# Minibinder substitutions against a Chitinophaga DUF3347 domain-containing protein

Target, DUF3347 domain-containing protein from Chitinophaga: MEKVQVGQHEGDGKRENVRLINKFIIYLCPKRKEMRLKLFGMMALAGMTTLAACQQQAKPAEAGDTSRQAAYQAPYPAVFYDSLKIAMNSYYTLTQHLVAADDMKVNDAALDFKRHIDSLPADVLRSDSNIYSIVTSASGGISAELTGLLGETDIEKKRAAYHMVTDMLFDMVKATGLKSDTIYRIYCSMALGEGAYWLSPNTEIHNPYYGESMNGSCVSVTDTLRYQ

Starting minibinder: FDLDAFAELARELGATPGGRRLMRFVRILQRRREENPDGQVSPAQRAFDRIRLRAYLRMLLADAPRSETEIRERIIQAIARL

Predicted structure:
């Protein structure tokens, strides 16, 4: 009698499972070194869940403290912040052209951004030797990396240079602040193989490392800087 | 370029922003070398990479504590040999 269903269907279930596994193993082949990448796969799963939570926390948890900490910064001359804002706007233009992967416009924007970085009036900061040193060091590094970006012939290598520029720019702005402005730092865990950042004036996702084709789960807002 | 020497300097100052930046750039160059071991780096590209390395080493030097005279001298020599 079929009271095998009562107890002994394990054999049939296992056989069917073995068949399905065998078929999927051939196509998905867990022998992909994804097993070695379980660290990344687990990190990606946990990161995506955490990134979704961080995206929700991109509301001002860190920015609230930053806004309060901005009250502790020494005020610097308006001419510096006006020039920095122009430089930031040229950085955002470079970002847009990297999203579109438009090589000619990327080069034009990188050159324009380099001009504004090189023209930052750091001398008005000399009374604060620590900030003067931070700004002159970062602007020099950004300028050198933009020179490298302009020399790259491959858009992916330009994007790698852009990531280095973003890192130095973020640290500079974090040290000096901005005048009446907000900056978001956005992270894509898959960009450039190890993850990469960019800065944005808003939380709209336009990925400079992949363009519009990358939607969604690798991206989170990791920092919000709100000044005055 | 002696990328292993640059990586060692970056690692010794790895808690500093300059150390992390130099290490990241060195890893980019190491990965490019591994992906194209037969050499796809033109003289122009090498000159641009030299300019970038010099800037990162200067940032590393700026982050090195003044009391660390031995590592500071090693960074200065690395810049001079670029």
């Amino acid at each position: 009698m079929e009271k095998v269903q009562v107890g002994q269907h394990e054999g049939d279930g296992k056989r069917e499972n073995v068949r399905l596994i065998n078929k999927f193993i051939i196509y998905l082949c867990p022998k992909r070194k994804e097993m070695r990448l379980k660290l990344f796969g687990m990190m990606a799963l946990a990161g995506m869940t955490t990134l979704a939570a961080c995206q929700q926390q991109a509301k001002p948890a860190e920015a609230g403290d930053t806004s309060r900490q901005a009250a502790y910064q020494a005020p610097y001359p308006a001419v510096f912040y006006d020039s920095l804002k122009i430089a930031m706007n040229s950085y955002y233009t470079l970002t847009q052209h990297l999203v579109a992967a438009d090589d000619m416009k990327v080069n034009d924007a990188a050159l324009d951004f380099k001009r504004h970085i090189d023209s930052l009036p750091a001398d008005v900061l000399r009374s604060d030797s620590n900030i003067y040193s931070i700004v002159t060091s970062a602007s020099g590094g950004i300028s050198a990396e933009l020179t490298g970006l302009l020399g790259e012939t491959d858009i992916e290598k330009k994007r790698a240079a852009y990531h280095m520029v973003t890192d130095m720019l973020f640290d500079m702005v974090k040290a000096t602040g901005l005048k009446s402005d907000t900056i978001y730092r956005i992270y894509c865990s898959m960009a450039l193989g190890e993850g990469a950042y960019w800065l944005s004036p808003n939380t709209e996702i336009h990925n400079p490392y992949y363009g519009e084709s990358m939607n969604g789960s690798c991206v989170s807002v990791t920092d919000t800087l709100r000044y005055q | 370029f002696d990328l292993d020497a640059f990586a060692e300097l970056a690692r010794e100052l790895g808690a500093t922003p300059g150390g992390r930046r130099l290490m990241r750039f060195v890893r980019i160059l190491q990965r490019r070398r591994e992906e194209n071991p037969d050499g796809q780096v033109s003289p122009a590209q090498r000159a641009f990479d030299r300019i970038r390395l010099r800037a990162y080493l200067r940032m590393l030097l700026a982050d090195a504590p003044r009391s660390e005279t031995e590592i500071r001298e090693r960074i200065i020599q690395a810049i001079a040999r670029l």

All structures and binding outcomes here are predicted by computation, and none is measured.

## Mutant 1: R31E and R52P

The mutant underperforms the starting design, the first baseline, by a wide margin in silico and cannot be placed reliably on the target. In the baseline, R31 in binder helix 2 forms a salt bridge with target E194, while R52 in helix 3 pairs with target E145 and E152. Glutamate could repel E194, and proline removes a positive charge and may disrupt helix 3.

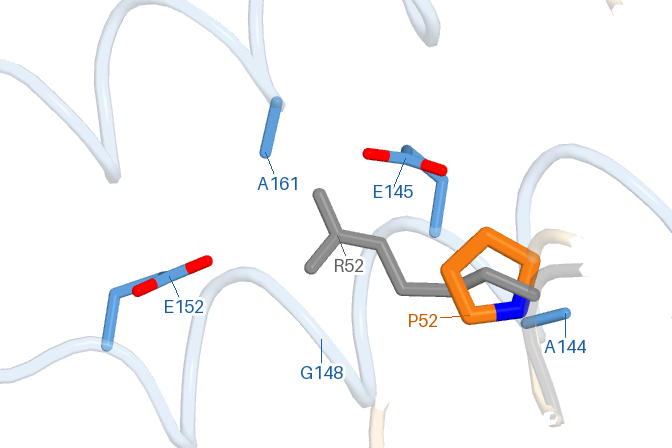
R52P overlaid on the earlier pose near target E145, G148 and E152, with the old side chain gray, the new one orange and target residues blue. Throughout, dashed lines are the polar contacts of just the one model drawn; a bond that most other predictions lack is treated as absent in the text.

## Mutant 2: F48H and R52L

This pair also underperforms severely in silico, with no dependable binding mode. Binder F48, in helix 3, normally rests against target T147 and G151, and histidine offers a smaller, more polar ring. Leucine suits a helix but cannot replace the salt bridges of R52. Either loss could be responsible.

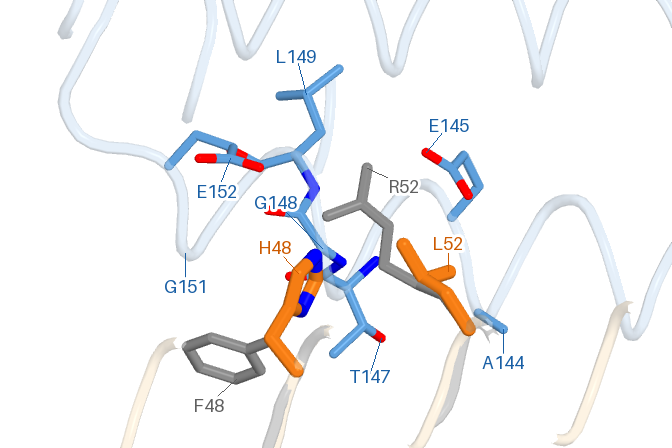
F48H and R52L overlaid on the earlier pose near target E145, T147, G151 and E152.

## Mutant 3: R32D and I51E

In silico, the mutant outperforms the baseline and replaces it. R32, in binder helix 2, pairs with target E152 but lies close to the like charge of target K157. D32 forms a salt bridge with K157 instead, plausibly turning repulsion into attraction. In helix 3, E51 only grazes target A144, against which I51 rested. Binder R52 gains contact with A144, and binder I28 with target M164. The contributions of the substitutions are not separated.

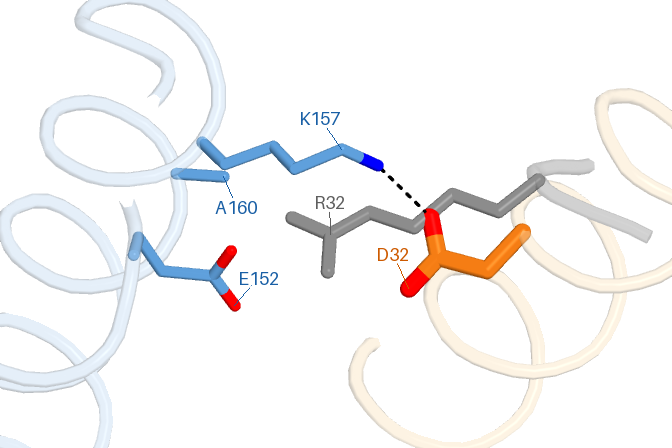
R32D with target E152, K157 and A160.

## Mutant 4: S42T and F48W

The combination outperforms the baseline in silico, and both substitutions are carried forward. F48 by now contacts only target T147, whereas W48 also covers G151. Glycine leaves the surface of the target helix exposed, which may suit a broad ring. Binder Y56 also settles against target E145. Binder loop position 42 has no lasting target contact as serine or threonine, so tryptophan is the likelier cause, although it is not tested alone.

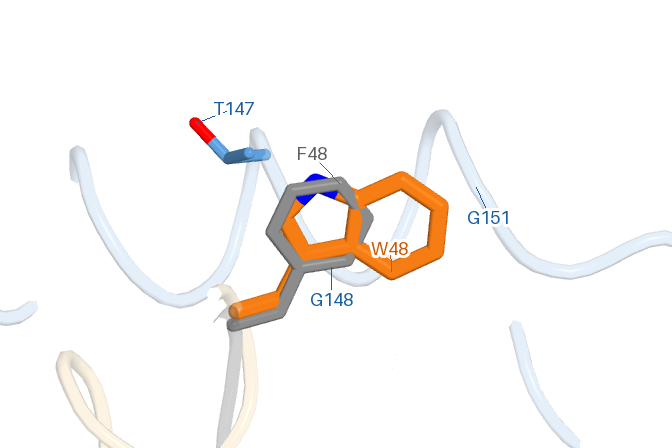
F48W with target T147, G148 and G151.

## Mutant 5: R24Q and D32A

Here the mutant underperforms heavily in silico. R24, in binder helix 2, lies against target H163 and M164. Glutamine keeps the M164 contact and hydrogen-bonds to target H163 and D167, but alanine at position 32 gives up the K157 salt bridge. Binder R21 also loses its bridge to D167, and W48 leaves target T147. The new hydrogen bonds apparently do not compensate.

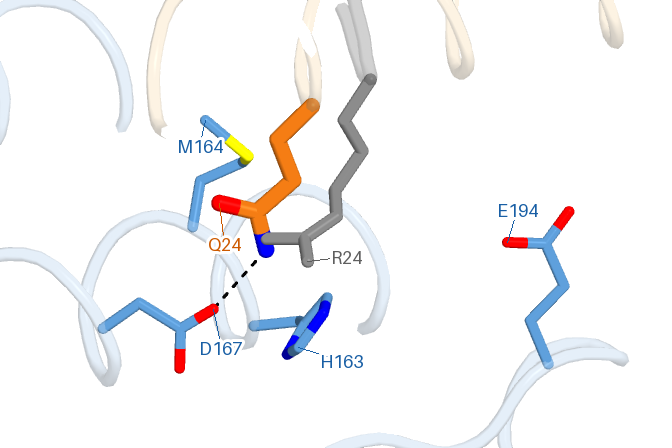
R24Q with target H163, M164 and D167.

## Mutant 6: E51V and R52Y

These substitutions underperform sharply in silico, leaving the placement of the binder uncertain. Baseline E51 contributes little contact, but R52 rests against target A144 and E145 and forms a salt bridge with the latter. Tyrosine is neutral and less flexible, making it the more probable source of the decline.

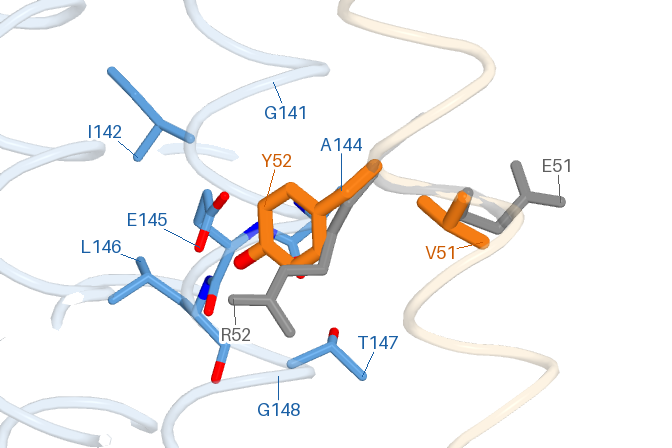
E51V and R52Y overlaid on the earlier pose near target G141, A144 and E145.

## Mutant 7: E51L and R52W

The mutant falls far below the baseline in silico and again yields no credible complex. Leucine could in principle cover target A144, but tryptophan cannot balance the charge of target E145. A large ring that appears welcome at binder position 48 seems poorly suited to this acidic site.

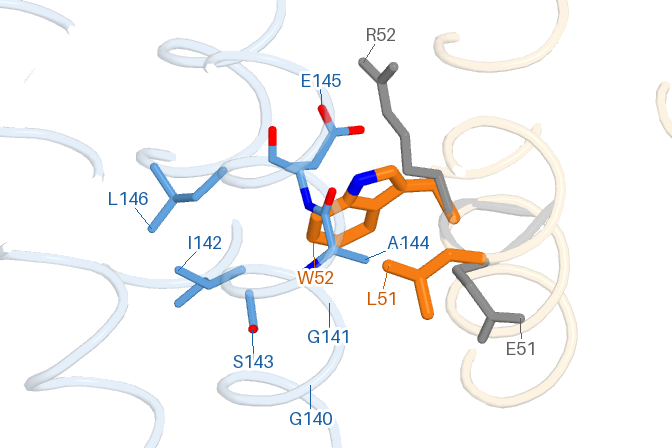
E51L and R52W overlaid on the earlier pose near target G141, A144 and E145.

## Mutant 8: R24T and E51L

In silico, this mutant underperforms by a large margin. Binder L51 does nestle against target A144, but the short T24 retains only target M164 and loses H163, suggesting that reach matters at position 24. Because a complex is still modelled with L51, the loss of a defined pose in mutant 7 more likely stems from R52W.

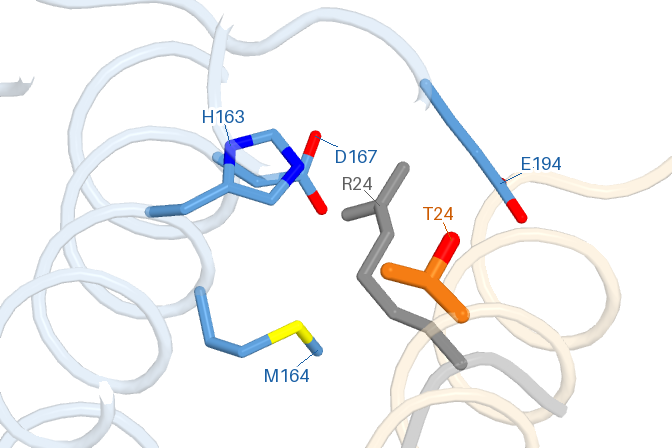
R24T with target H163, M164 and D167.

## Mutant 9: G14A and V26G

The pair greatly underperforms the baseline in silico, and the binder adopts a different pose. Neither binder position, 14 in a loop or 26 in helix 2, holds a persistent target contact before or after, so contacts do not explain the result. Replacing a loop glycine can restrict a turn, and introducing glycine can destabilize a helix, so the fold may be affected.

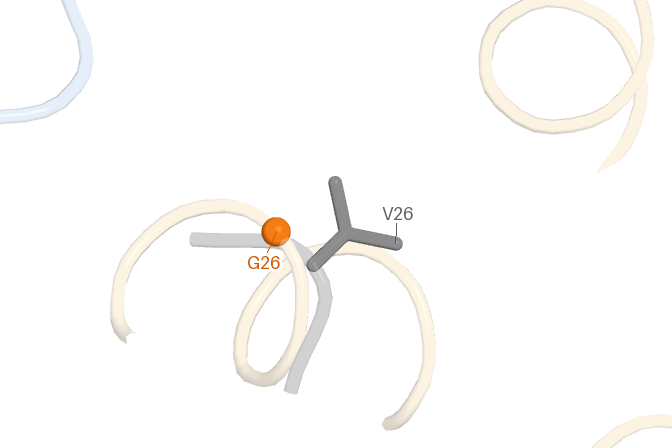
V26G, with the old binder overlaid on the new pose and no target residue near enough to draw.

## Mutant 10: R20K and I28R

This mutant underperforms in silico, plainly but not drastically. R20, in binder helix 2, forms a salt bridge with target D167, which K20 fails to keep despite its charge. Arginine's longer reach and broader charged group may be needed. In the same helix, R28 lies against target A160, which I28 only brushes, while W48 loses target T147.

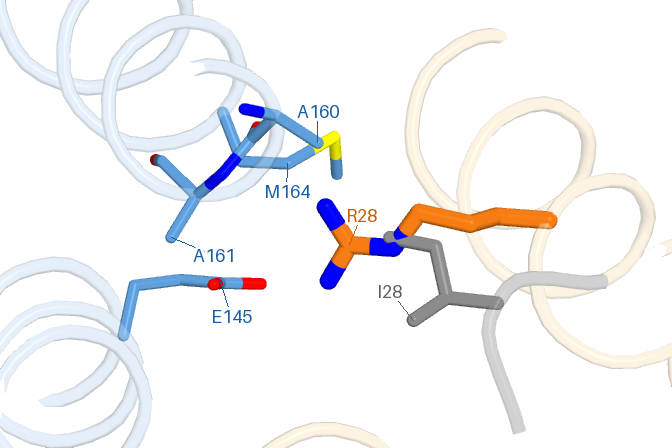
I28R with target A160, A161 and M164.

## Mutant 11: R27K and I76A

The mutant performs on a par with the baseline in silico and is not retained. R27, in binder helix 2, forms a salt bridge with E194 in a target loop, whereas lysine makes only glancing contact. Position 76, in binder helix 4, has no sustained target contact with either side chain. The E194 bridge therefore seems dispensable.

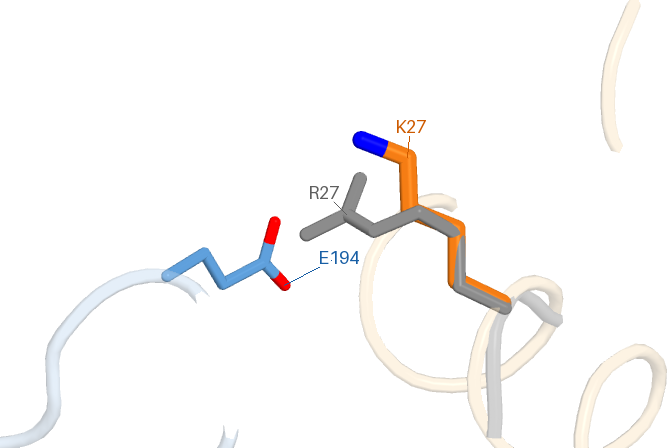
R27K with target E194, the old binder overlaid on the new pose.

## Mutant 12: R24L and R52K

The baseline clearly outperforms this mutant in silico. Binder K52 preserves the contacts of arginine, including the salt bridge with target E145. It is the only replacement tried here that leaves a defined pose, supporting a need for positive charge. Binder L24 keeps target M164 but loses H163, and the D32 bridge to target K157 and the W48 contact with target T147 disappear. R24L may thus be the costlier substitution.

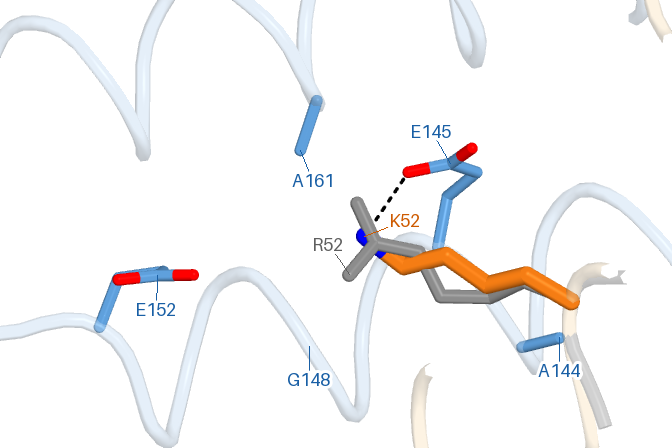
R52K with target A144, E145 and E152.

## Mutant 13: R21E and Y56L

The mutant underperforms drastically in silico, with no trustworthy pose. R21, in binder helix 2, bridges target D167 and D171 and lies along M168, so glutamate would put a negative charge beside an acidic patch. Y56, in helix 3, covers target M164 and M168 and hydrogen-bonds to E145. Leucine lacks both its ring and its hydroxyl. Either substitution could disrupt the interface.

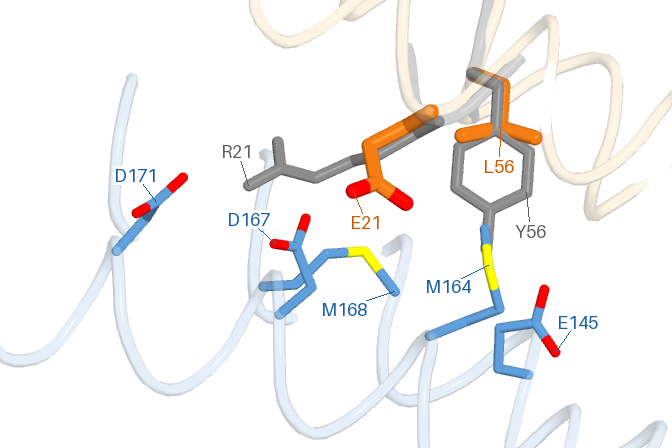
R21E and Y56L overlaid on the earlier pose near target E145, M164, D167, M168 and D171.

## Mutant 14: R20A and R24Q

These substitutions underperform by a wide margin in silico, and the pose shifts. Binder A20 loses the salt bridge with target D167. As in mutant 5, Q24 hydrogen-bonds to target H163 and D167 and still contacts M164. Neutral hydrogen bonds seem a poor exchange for arginine near this aspartate, although R24Q is never tested alone.

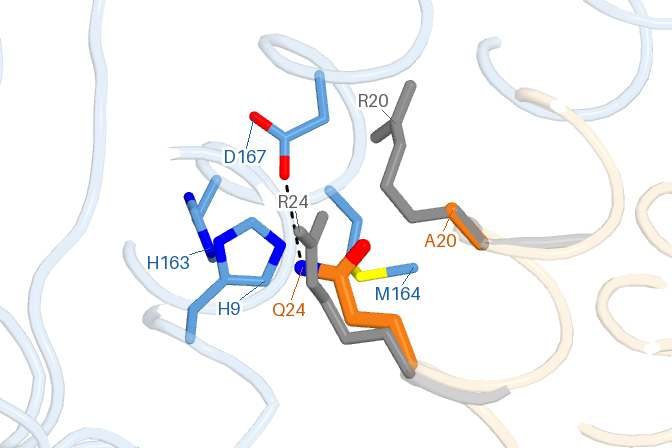
R20A and R24Q with target H163, M164 and D167, the old binder overlaid on the new pose.

## Mutant 15: R21H and R27Y

In silico, the mutant underperforms severely, with a displaced pose. Binder H21 contacts target D167 and M168 and hydrogen-bonds to D171, but the shorter, mostly neutral side chain forms no salt bridge. Binder Y27 rests on target I21 instead of pairing with E194. Since weakening the E194 contact is tolerated in mutant 11, R21H is the stronger suspect, though tyrosine may also move the binder.

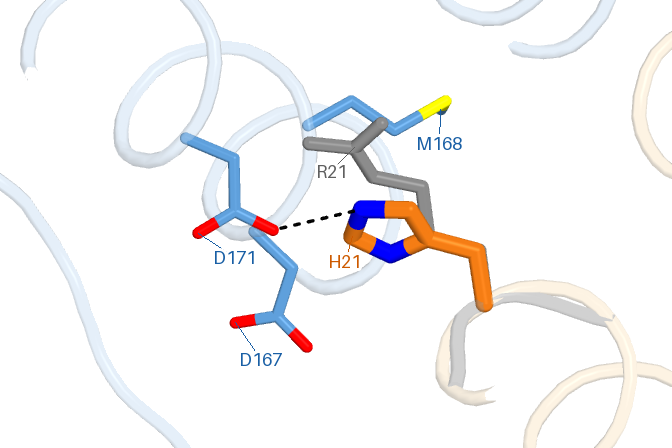
R21H with target D167, M168 and D171, the old binder overlaid on the new pose.

## Mutant 16: R20W and D32S

The baseline far outperforms this mutant in silico, and the binder shifts. Binder W20 abandons the bridge to target D167 and only skims target I21, while binder S32 makes marginal contact with target K157. Losing these charge pairs probably loosens the hold of helix 2.

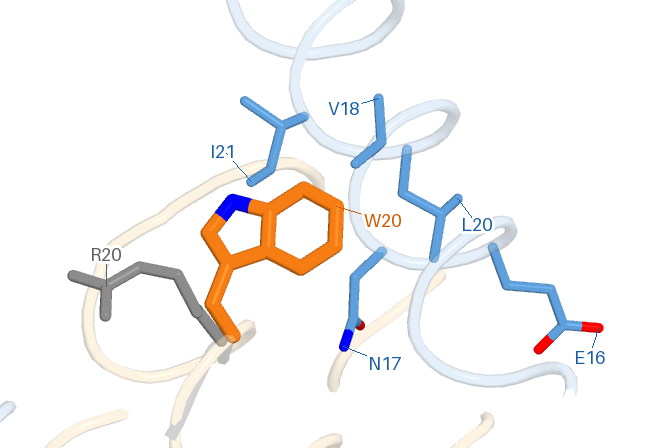
R20W with target E16, N17, V18, L20 and I21, the old binder overlaid on the new pose.

## Final design

Mutant 4, carrying R32D, S42T, F48W and I51E, is the best overall. It far outperforms the starting design in silico, and its interface is predicted with confidence.

Final sequence: FDLDAFAELARELGATPGGRRLMRFVRILQRDREENPDGQVTPAQRAWDRERLRAYLRMLLADAPRSETEIRERIIQAIARL

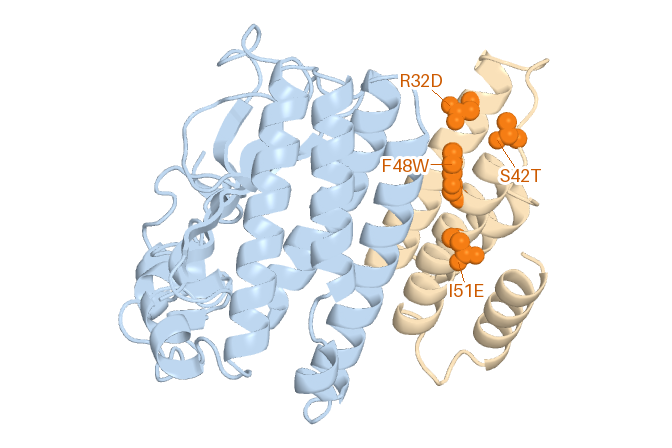
The final complex, with the target pale blue, the binder pale orange and side chains that differ from the start as orange spheres.

## What the predictions favor

The predictions favor charges matched to each part of the target. On binder helix 2, this means arginines at 20 and 21 facing target D167 and D171, arginine at 24 spanning H163 and M164, and aspartate at 32 facing K157. The bridge from binder R27 to target E194 appears less important.

On binder helix 3, they favor tryptophan at 48 over target T147 and G151, and a long, positive side chain at 52 beside E145. Binder Y56 links target E145 to M164 and M168, with binder M59, which is never varied, also covering M168.

Because substitutions come in pairs, these assignments remain inferences. The predictions disfavor neutral residues at binder positions 32 and 52, any of the tested replacements for R20, R21 or R24, and changes that may disturb the fold, such as glycine within helix 2. Added hydrophobic contact or neutral hydrogen bonds are not expected to make up for losing the central salt bridges.